The target was a nuclear transport factor 2 family protein from Erythrobacteraceae.

Target sequence: MMSFRAKRIARDFIQALNDKDDDRAIEMLDHGITYVDSRGVTVVGRDHVAELIRRLSSISGHYVQTVEEISMRADEVLISAIVDASEKEFTGKVLIRVVLNSGKIAFYQSYRADVPLSMAMLLVPELARRGSEENGPANAVLD

Starting binder sequence: NPSLEELIEIGKKDLNSDSPDVIKLVKLLVEMGIVDVNEPDAEKQLKSVLSIAKSRGNQVILNLVEEAKKAKQ

Backbone model:
Amino acid sequence: MMSFRAKRIARDFIQALNDKDDDRAIEMLDHGITYVDSRGVTVVGRDHVAELIRRLSSISGHYVQTVEEISMRADEVLISAIVDASEKEFTGKVLIRVVLNSGKIAFYQSYRADVPLSMAMLLVPELARRGSEENGPANAVLD
Amino acid sequence: NPSLEELIEIGKKDLNSDSPDVIKLVKLLVEMGIVDVNEPDAEKQLKSVLSIAKSRGNQVILNLVEEAKKAKQ
């Protein structure tokens, strides 16, 4: 029951992003959310990630993540998706890890191999933190 | 790792322009951290952001960078 709800919440969040429904996506965020991009750059806090979401939506063109597979590993939702984007630099397979806190998204990490650009640095360079290595909930707390 | 001067030359070649505006753009991308000179793939980072700028117009990137500069002040 808990794993079904967690997978549904993560899928609904991706759908809100695909729909450019910023208000819905932002409502699903935990106050202390950590976002980690494929370069290991982080954005921390609901208001900061909300700004990332708004800027992603304001870029013209499309950015659509189609879920291929969704599963649970311990308390993490693991997602395999294919991104179709106007920018070729963002197109391709992505692996996503999501952790929830009280039904809200508290950790969201996107990973793809061989990506040269940090989404966080591109969209919100003033709010982004260059983490050291890949961050998880434990690593983010201990930094 | 490429130096800032090498990245400027790459940017001039990629945009086919010797304009001082290209120099300012590359410097700004590095200053804001969009292109990380401490990474071995800084050249690829630069080419990728310039590819986005060409396809969507330089104005999108410039607007994002200008908003970031305002926030830093």

All structures and changes in binding described here were computed, not measured.

## Mutant 1

The mutations D36V, S51E, I52L and R56Q were together predicted to impair binding and were discarded. In the starting binder, the loop residue Asp36 formed a salt bridge with target Arg130. On the binder's third helix, Ser51 hydrogen-bonded to target Glu89, Ile52 lay against target Glu87, Glu89 and Phe90, and Arg56 touched target Ile59, hydrogen-bonded to Ser60 and paired with Glu87. The mutant could not be placed reliably, but removing the charges behind these salt bridges probably contributed.

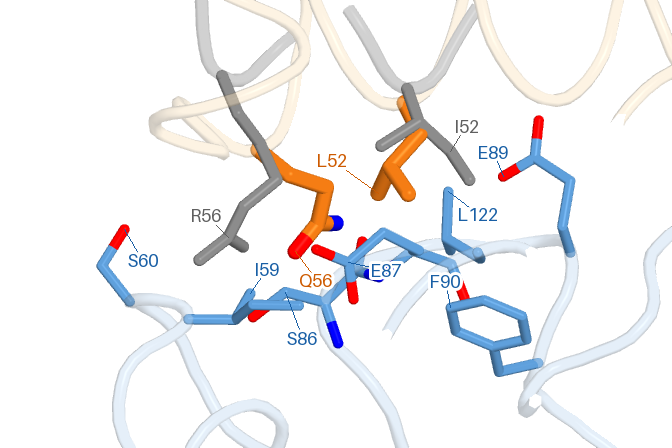
R56Q and I52L near target Ser60, Glu87 and Phe90, with the mutant laid onto the earlier pose, old side chains gray, new ones orange and target residues blue. The close-ups each come from a single predicted structure, whose polar contacts are dashed; the description keeps to bonds found in a majority of the models.

## Mutant 2

With I52V and R56L, predicted affinity fell, and the starting design remained the incumbent. No trustworthy complex emerged. Valine offers less surface to target Phe90, and leucine cannot reproduce arginine's polar bonds to target Ser60 and Glu87, so either mutation could have been responsible.

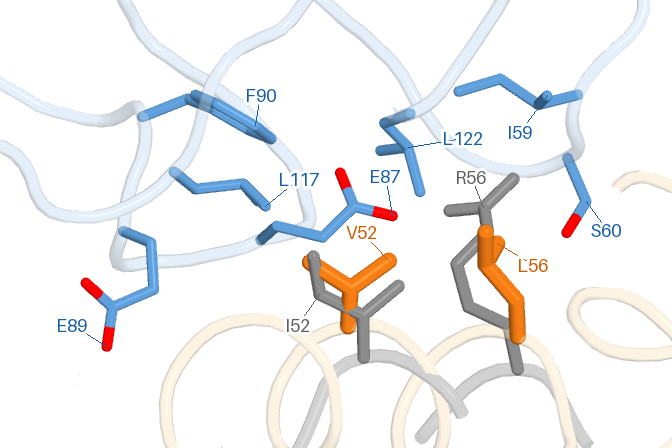
R56L and I52V beside target Ile59, Glu87 and Phe90.

## Mutant 3

The pair I34M and S51E was disfavored by the calculation and dropped. Ile34, in a binder loop, had only grazed target Met121, Pro125 and Arg130. The mutant's placement was uncertain, but a glutamate replacing Ser51 may have been repelled by the serine's former partner, target Glu89.

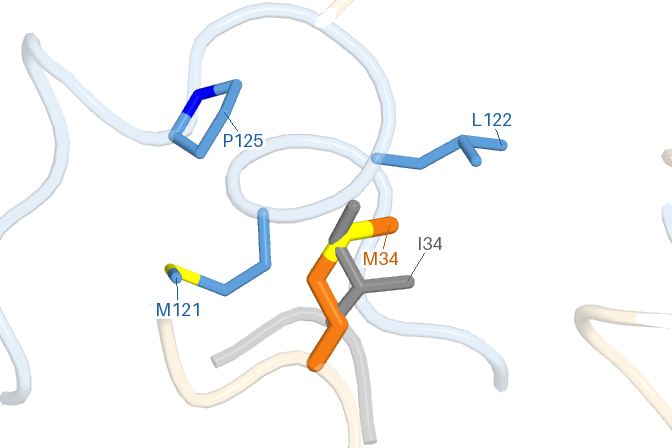
I34M near target Met121, Leu122 and Pro125.

## Mutant 4

Combining E39D with A71F gave a strongly positive predicted effect, and this mutant became the incumbent. The binder's loop residue Glu39 had scarcely reached target Arg39, whereas the shorter aspartate formed a salt bridge with it, perhaps by positioning the same charge better. On the fourth helix, Phe71 kept alanine's contact with target Glu126 while offering more surface.

Elsewhere, binder Gln45 gained a hydrogen bond to the backbone of target Pro116, and binder Val60 met target Ile59, although binder Glu67 came near the similarly charged target Glu51. Neither mutation could be credited alone.

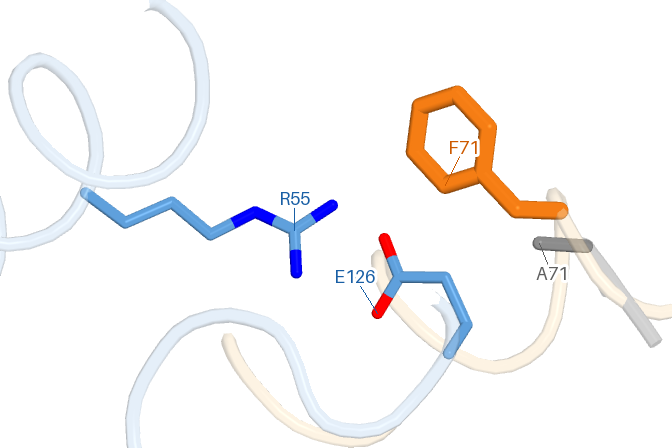
A71F beside target Arg55 and Glu126.

## Mutant 5

K44A and L64I came out ahead in the prediction and were carried forward. On the third helix, Ala44 touched target Pro116 just as lysine had, suggesting that this contact needed neither length nor charge. On the fourth, Ile64 preserved leucine's contacts with target Arg55 and Ile59 and added Leu123, a plausible gain in hydrophobic packing.

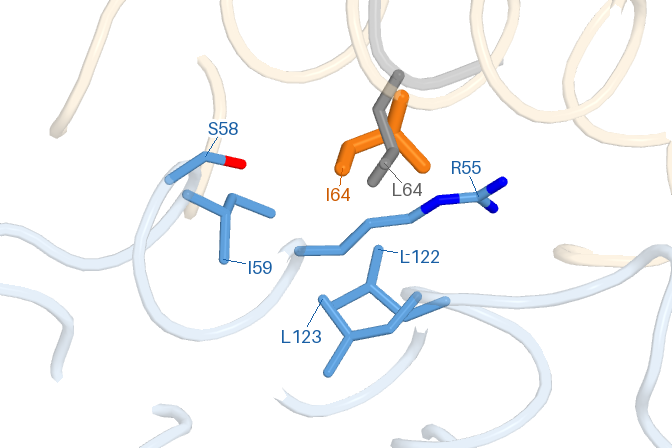
L64I among target Arg55, Ile59 and Leu123.

## Mutant 6

Predicted affinity rose with A53V and F71K, and both entered the incumbent. Binder position 53, on the third helix, made no persistent contact with the target as either residue. Lys71 remained against target Glu126 and added a salt bridge to target Glu51. That pairing may have outweighed its proximity to the positively charged target Arg55, though an indirect contribution from Val53 could not be excluded.

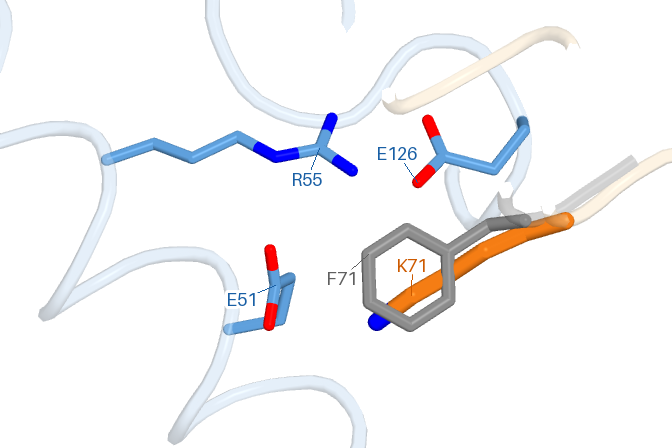
F71K among target Glu51, Arg55 and Glu126.

## Mutant 7

The calculation favored N58L, I64L, K69Y and K70R, which were all adopted. Binder positions 58, 69 and 70, on the fourth helix, had no lasting target contacts before or after. The restored Leu64 kept target Arg55 and Ile59 but gave up Leu123. Binder Ser48 and Arg56 gained packing with target Glu89 and Ile59, respectively, while binder Asp36 and Ala68 drew away from target Arg130 and Glu126. These mixed changes did not explain the improvement.

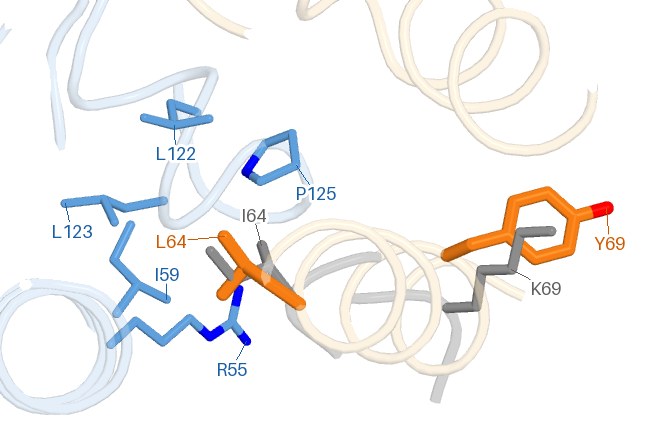
I64L and K69Y, shown with target Arg55, Ile59, Leu123 and Pro125.

## Mutant 8

D41F with K71E came out behind in the prediction and was set aside. The binder's loop residue Asp41 had paired with target Arg39 and rested against Pro116, whereas phenylalanine merely brushed the proline. Glu71 still touched target Glu126 but lost the salt bridge to Glu51, and binder Ser48 separated from target Glu89. An acid between target glutamates was probably a poor match.

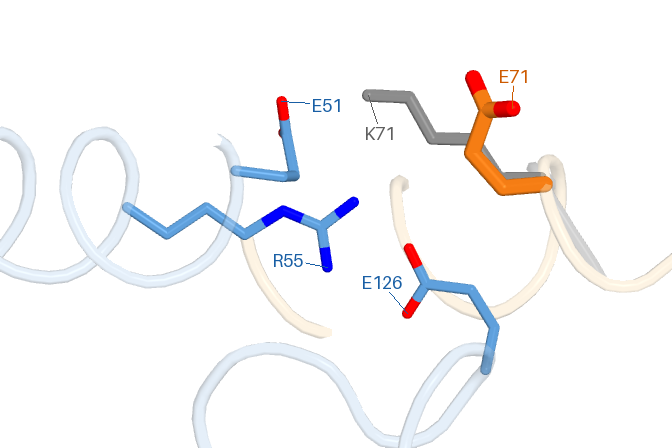
K71E near target Glu51, Arg55 and Glu126.

## Mutant 9

V49I and L64W were predicted to impair binding severely, leaving the incumbent in place. Ile49, on the third helix, touched target Leu117 as valine had. Trp64 added target Leu123 to leucine's contacts, but binder Ile34 lost target Leu122 and binder Arg56 no longer packed against target Glu87. Isoleucine had reached Leu123 in a favored mutant, so the likelier problem was bulk displacing other parts of the interface.

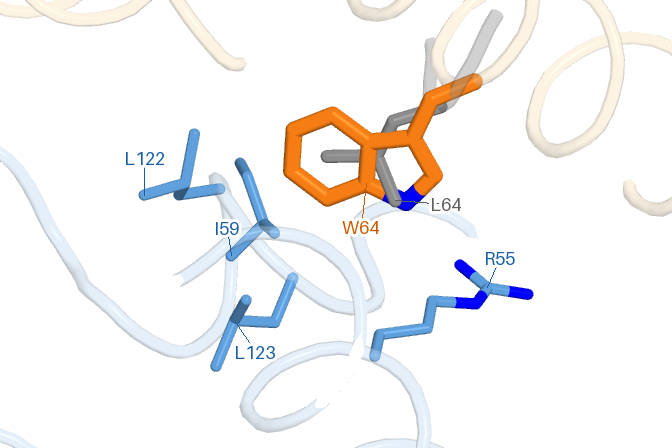
L64W among target Arg55, Ile59, Leu122 and Leu123.

## Mutant 10

For I34K and A44V, the predicted effect was strongly negative, and neither was kept. The binder adopted a different pose. Ile34 had lain against target Leu122 and Pro125, whereas Lys34 hydrogen-bonded to target Ser38 and the backbone of Arg112 and Val115. Val44 left target Pro116 for Gly40 and Gly131. Putting a charge on a hydrophobic patch may have undermined the original arrangement.

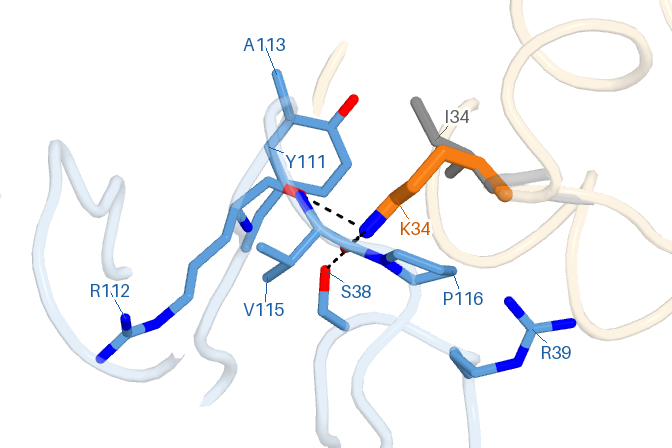
I34K near target Ser38, Arg112 and Val115, with the incumbent superimposed on the mutant's pose.

## Mutant 11

Predicted affinity fell sharply with D36W and S48V, which were rejected. Trp36 lay against target Arg39 and Arg130, where aspartate had by then only grazed the latter. Val48, on the third helix, added target Pro116 to serine's contacts with Glu89 and Leu117. However, binder Gly33 lost its backbone hydrogen bond to target Arg130, Ile34 lost target Leu122, and Asp39 lost its salt bridge. The larger side chains apparently gained contacts at the expense of the binder's loop.

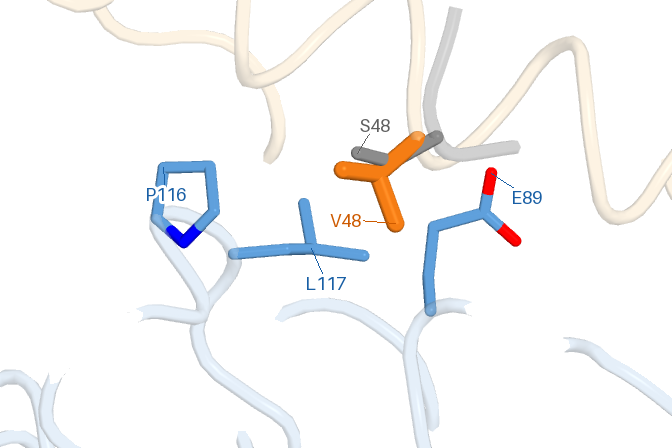
S48V beside target Glu89, Pro116 and Leu117.

## Mutant 12

S55A and A68V came out far behind in the prediction and were not retained. Binder Ala55, on the third helix, preserved serine's contact with target Glu87. On the fourth, Val68 kept target Pro125 and also reached target Arg55, which binder Leu64 lost, while binder Ile52 gained target Ile59. Valine may have crowded Leu64, although these modest shifts did not fully account for so large a decline.

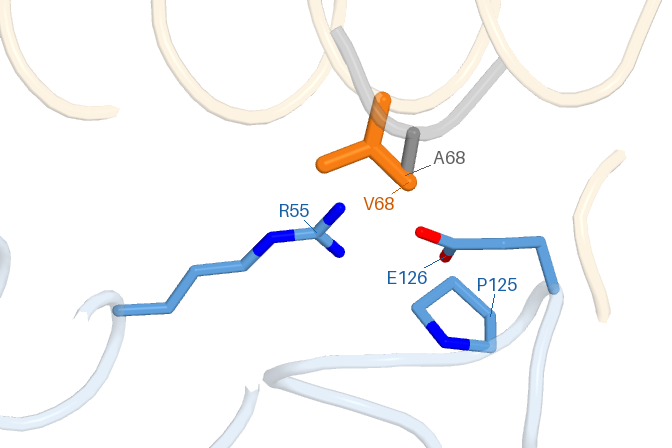
A68V near target Arg55, Pro125 and Glu126.

## Mutant 13

D41L and A44P left predicted affinity essentially unchanged, so the incumbent stood. Both new residues maintained contact with target Pro116. Neither binder position 41 nor Asp39 paired with target Arg39 any longer, and binder Ile52 lost target Phe90. The salt bridges were therefore dispensable in this combination, perhaps because leucine and proline compensated with nonpolar packing.

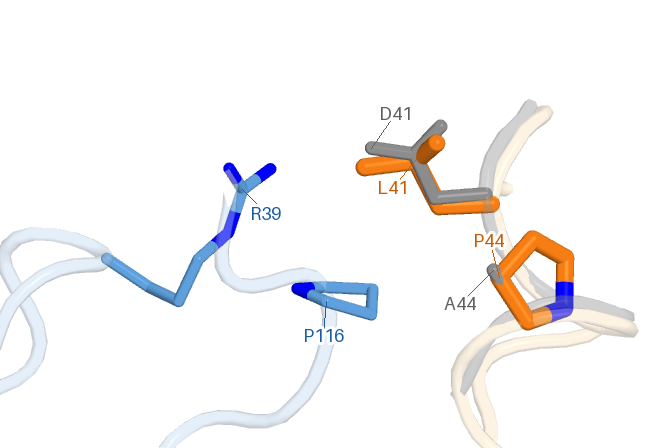
D41L and A44P beside target Arg39 and Pro116.

## Mutant 14

The calculation strongly disfavored L64K with A68M, and both were discarded. Where leucine had packed against target Arg55 and Ile59, Lys64 only skimmed Ser58 and Ile59. Met68 kept target Pro125 and extended to Arg55. Binder Ser48 and Ile52 lost target Glu89, and Lys71 lost its salt bridge. Charge at position 64 and bulk at position 68 could each have disturbed the helix's seating.

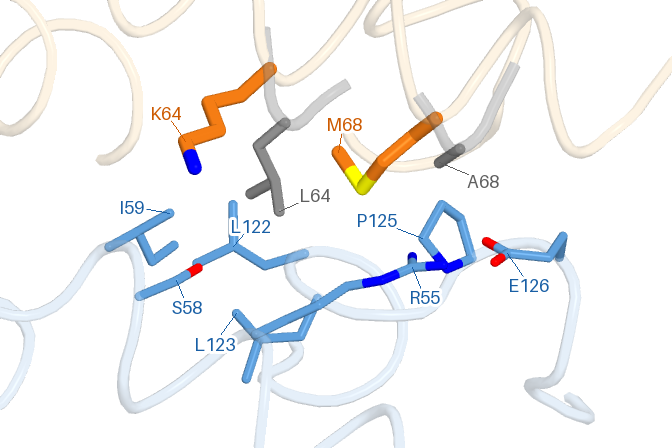
A68M and L64K near target Arg55, Ile59 and Pro125.

## Mutant 15

Together, I34N, S48P, R56E and K71A were predicted to impair binding greatly and were not adopted. In an altered pose, Asn34 hydrogen-bonded to the backbone of target Ala113, and Pro48 met target Gly40 and Gln109. Glu56 made only glancing contact with target Leu78 and Leu95, and Ala71 made no stable contact. The loss of a hydrophobic anchor and of both basic side chains, along with a proline inside a helix, offered several possible causes.

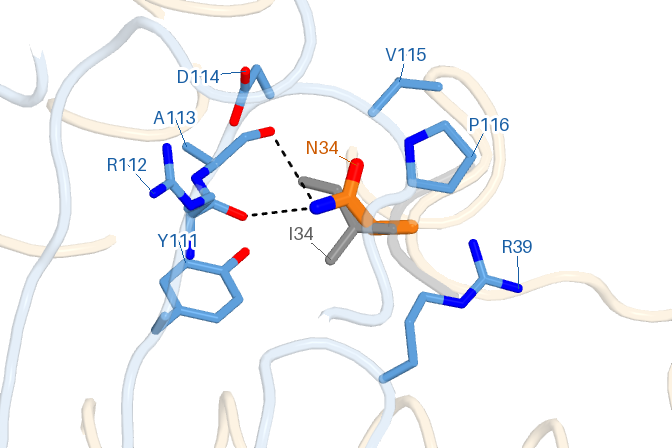
I34N near target Arg112, Ala113 and Asp114, with the incumbent superimposed on the mutant's pose.

## Mutant 16

Q45N and A68V had a large negative predicted effect, and the incumbent was retained. Gln45, on the third helix, had hydrogen-bonded to the backbone of target Pro116 and lain against Pro116 and Leu117. The mutant had no dependable placement. Asparagine may have been too short for that bond, but Val68 had already appeared in a strongly disfavored mutant and could have been the cause.

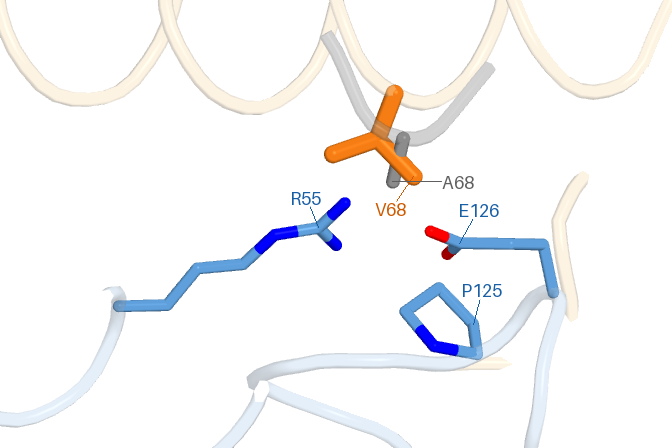
A68V shown with target Arg55, Pro125 and Glu126.

## Mutant 17

With D39S and R56N, the binder came out behind in the prediction, and the mutations were dropped. Ser39 no longer engaged target Arg39. Asn56 kept arginine's packing and backbone hydrogen bond with target Ile59 but lost Ser60 and the salt bridge to Glu87. Binder Leu64 also left target Arg55 and Ile59. Since mutant 13 had tolerated losing the Arg39 pairing, the missing binder arginine seemed the likelier cause.

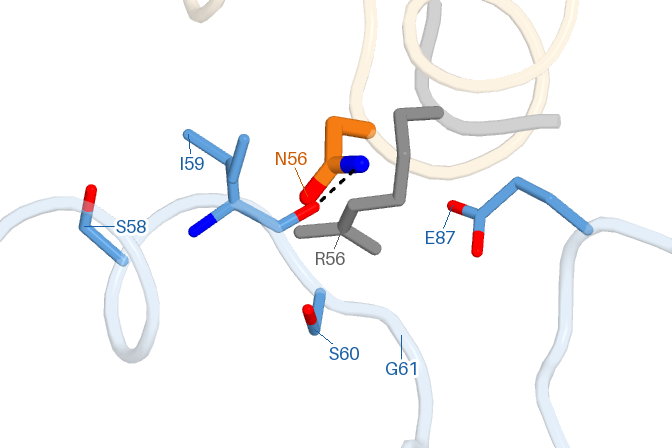
R56N beside target Ile59, Ser60 and Glu87.

## Mutant 18

D41N and A68E were disfavored by the calculation and were not kept. Asn41 retained only faint contact with target Arg39 and Pro116. Glu68 stayed against target Pro125 and formed a salt bridge with Arg55, but binder Ser48 and Ile52 lost target Glu89, and Arg56 lost its packing against target Glu87. As with valine and methionine, reaching Arg55 from position 68 coincided with losses elsewhere, suggesting that there was little spare room.

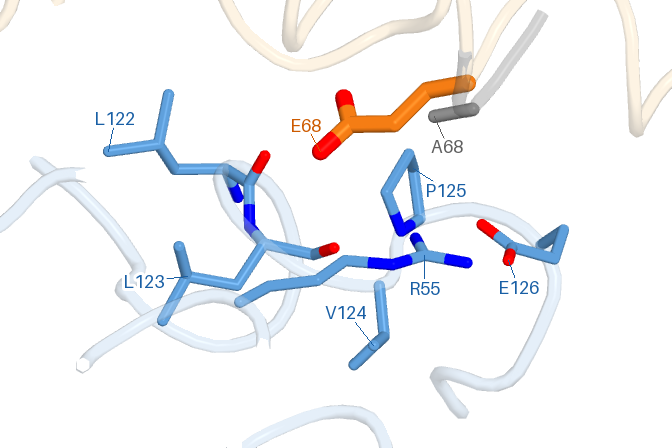
A68E near target Arg55, Pro125 and Glu126.

## The final design

The best design overall was mutant 7, which came out far ahead of the start in the prediction and had a confidently modelled interface. Relative to the start, it carried E39D, K44A, A53V, N58L, K69Y, K70R and A71K.

Final binder sequence: NPSLEELIEIGKKDLNSDSPDVIKLVKLLVEMGIVDVNDPDAEAQLKSVLSIVKSRGLQVILNLVEEAYRKKQ

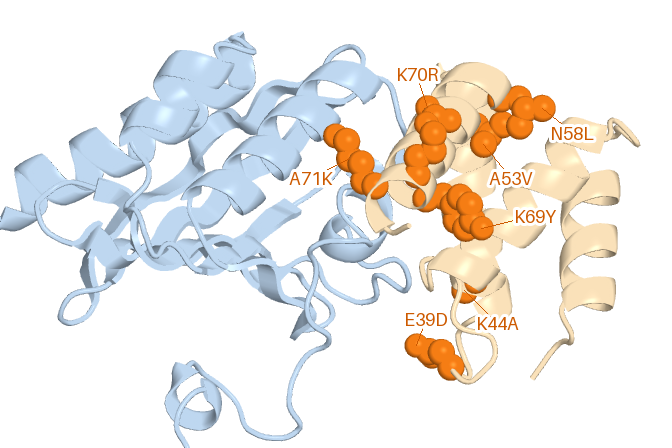
The final complex, with the target pale blue, the binder pale orange and side chains that differ from the start as orange spheres.

Because mutations were always combined, the preferences at individual positions remained inferences. The predictions favored medium-sized aliphatic side chains at the hydrophobic contacts: binder Ile34 against target Leu122 and Pro125, Val49 against Leu117, Ile52 against Phe90, and leucine or isoleucine at position 64 against Ile59 and Arg55. Small residues were preferred at binder positions 48 and 68, facing target Leu117 and Pro125, and alanine sufficed at position 44.

Among polar contacts, the predictions favored binder Arg56 pairing with target Glu87, Lys71 pairing with target Glu51, and the hydrogen bonds from Gln45 to the target's Pro116 backbone and from the Gly33 backbone to target Arg130. Aspartates at binder positions 39 and 41 complemented target Arg39 but appeared less essential.

The designs that fared poorly suggested avoiding any replacement of Arg56, acids at binder positions 51 and 71, polar residues at 34, charge or great bulk at 64, and anything larger than alanine at 68. Above all, the predictions favored preserving the fit across the whole interface over adding a local contact that displaced others.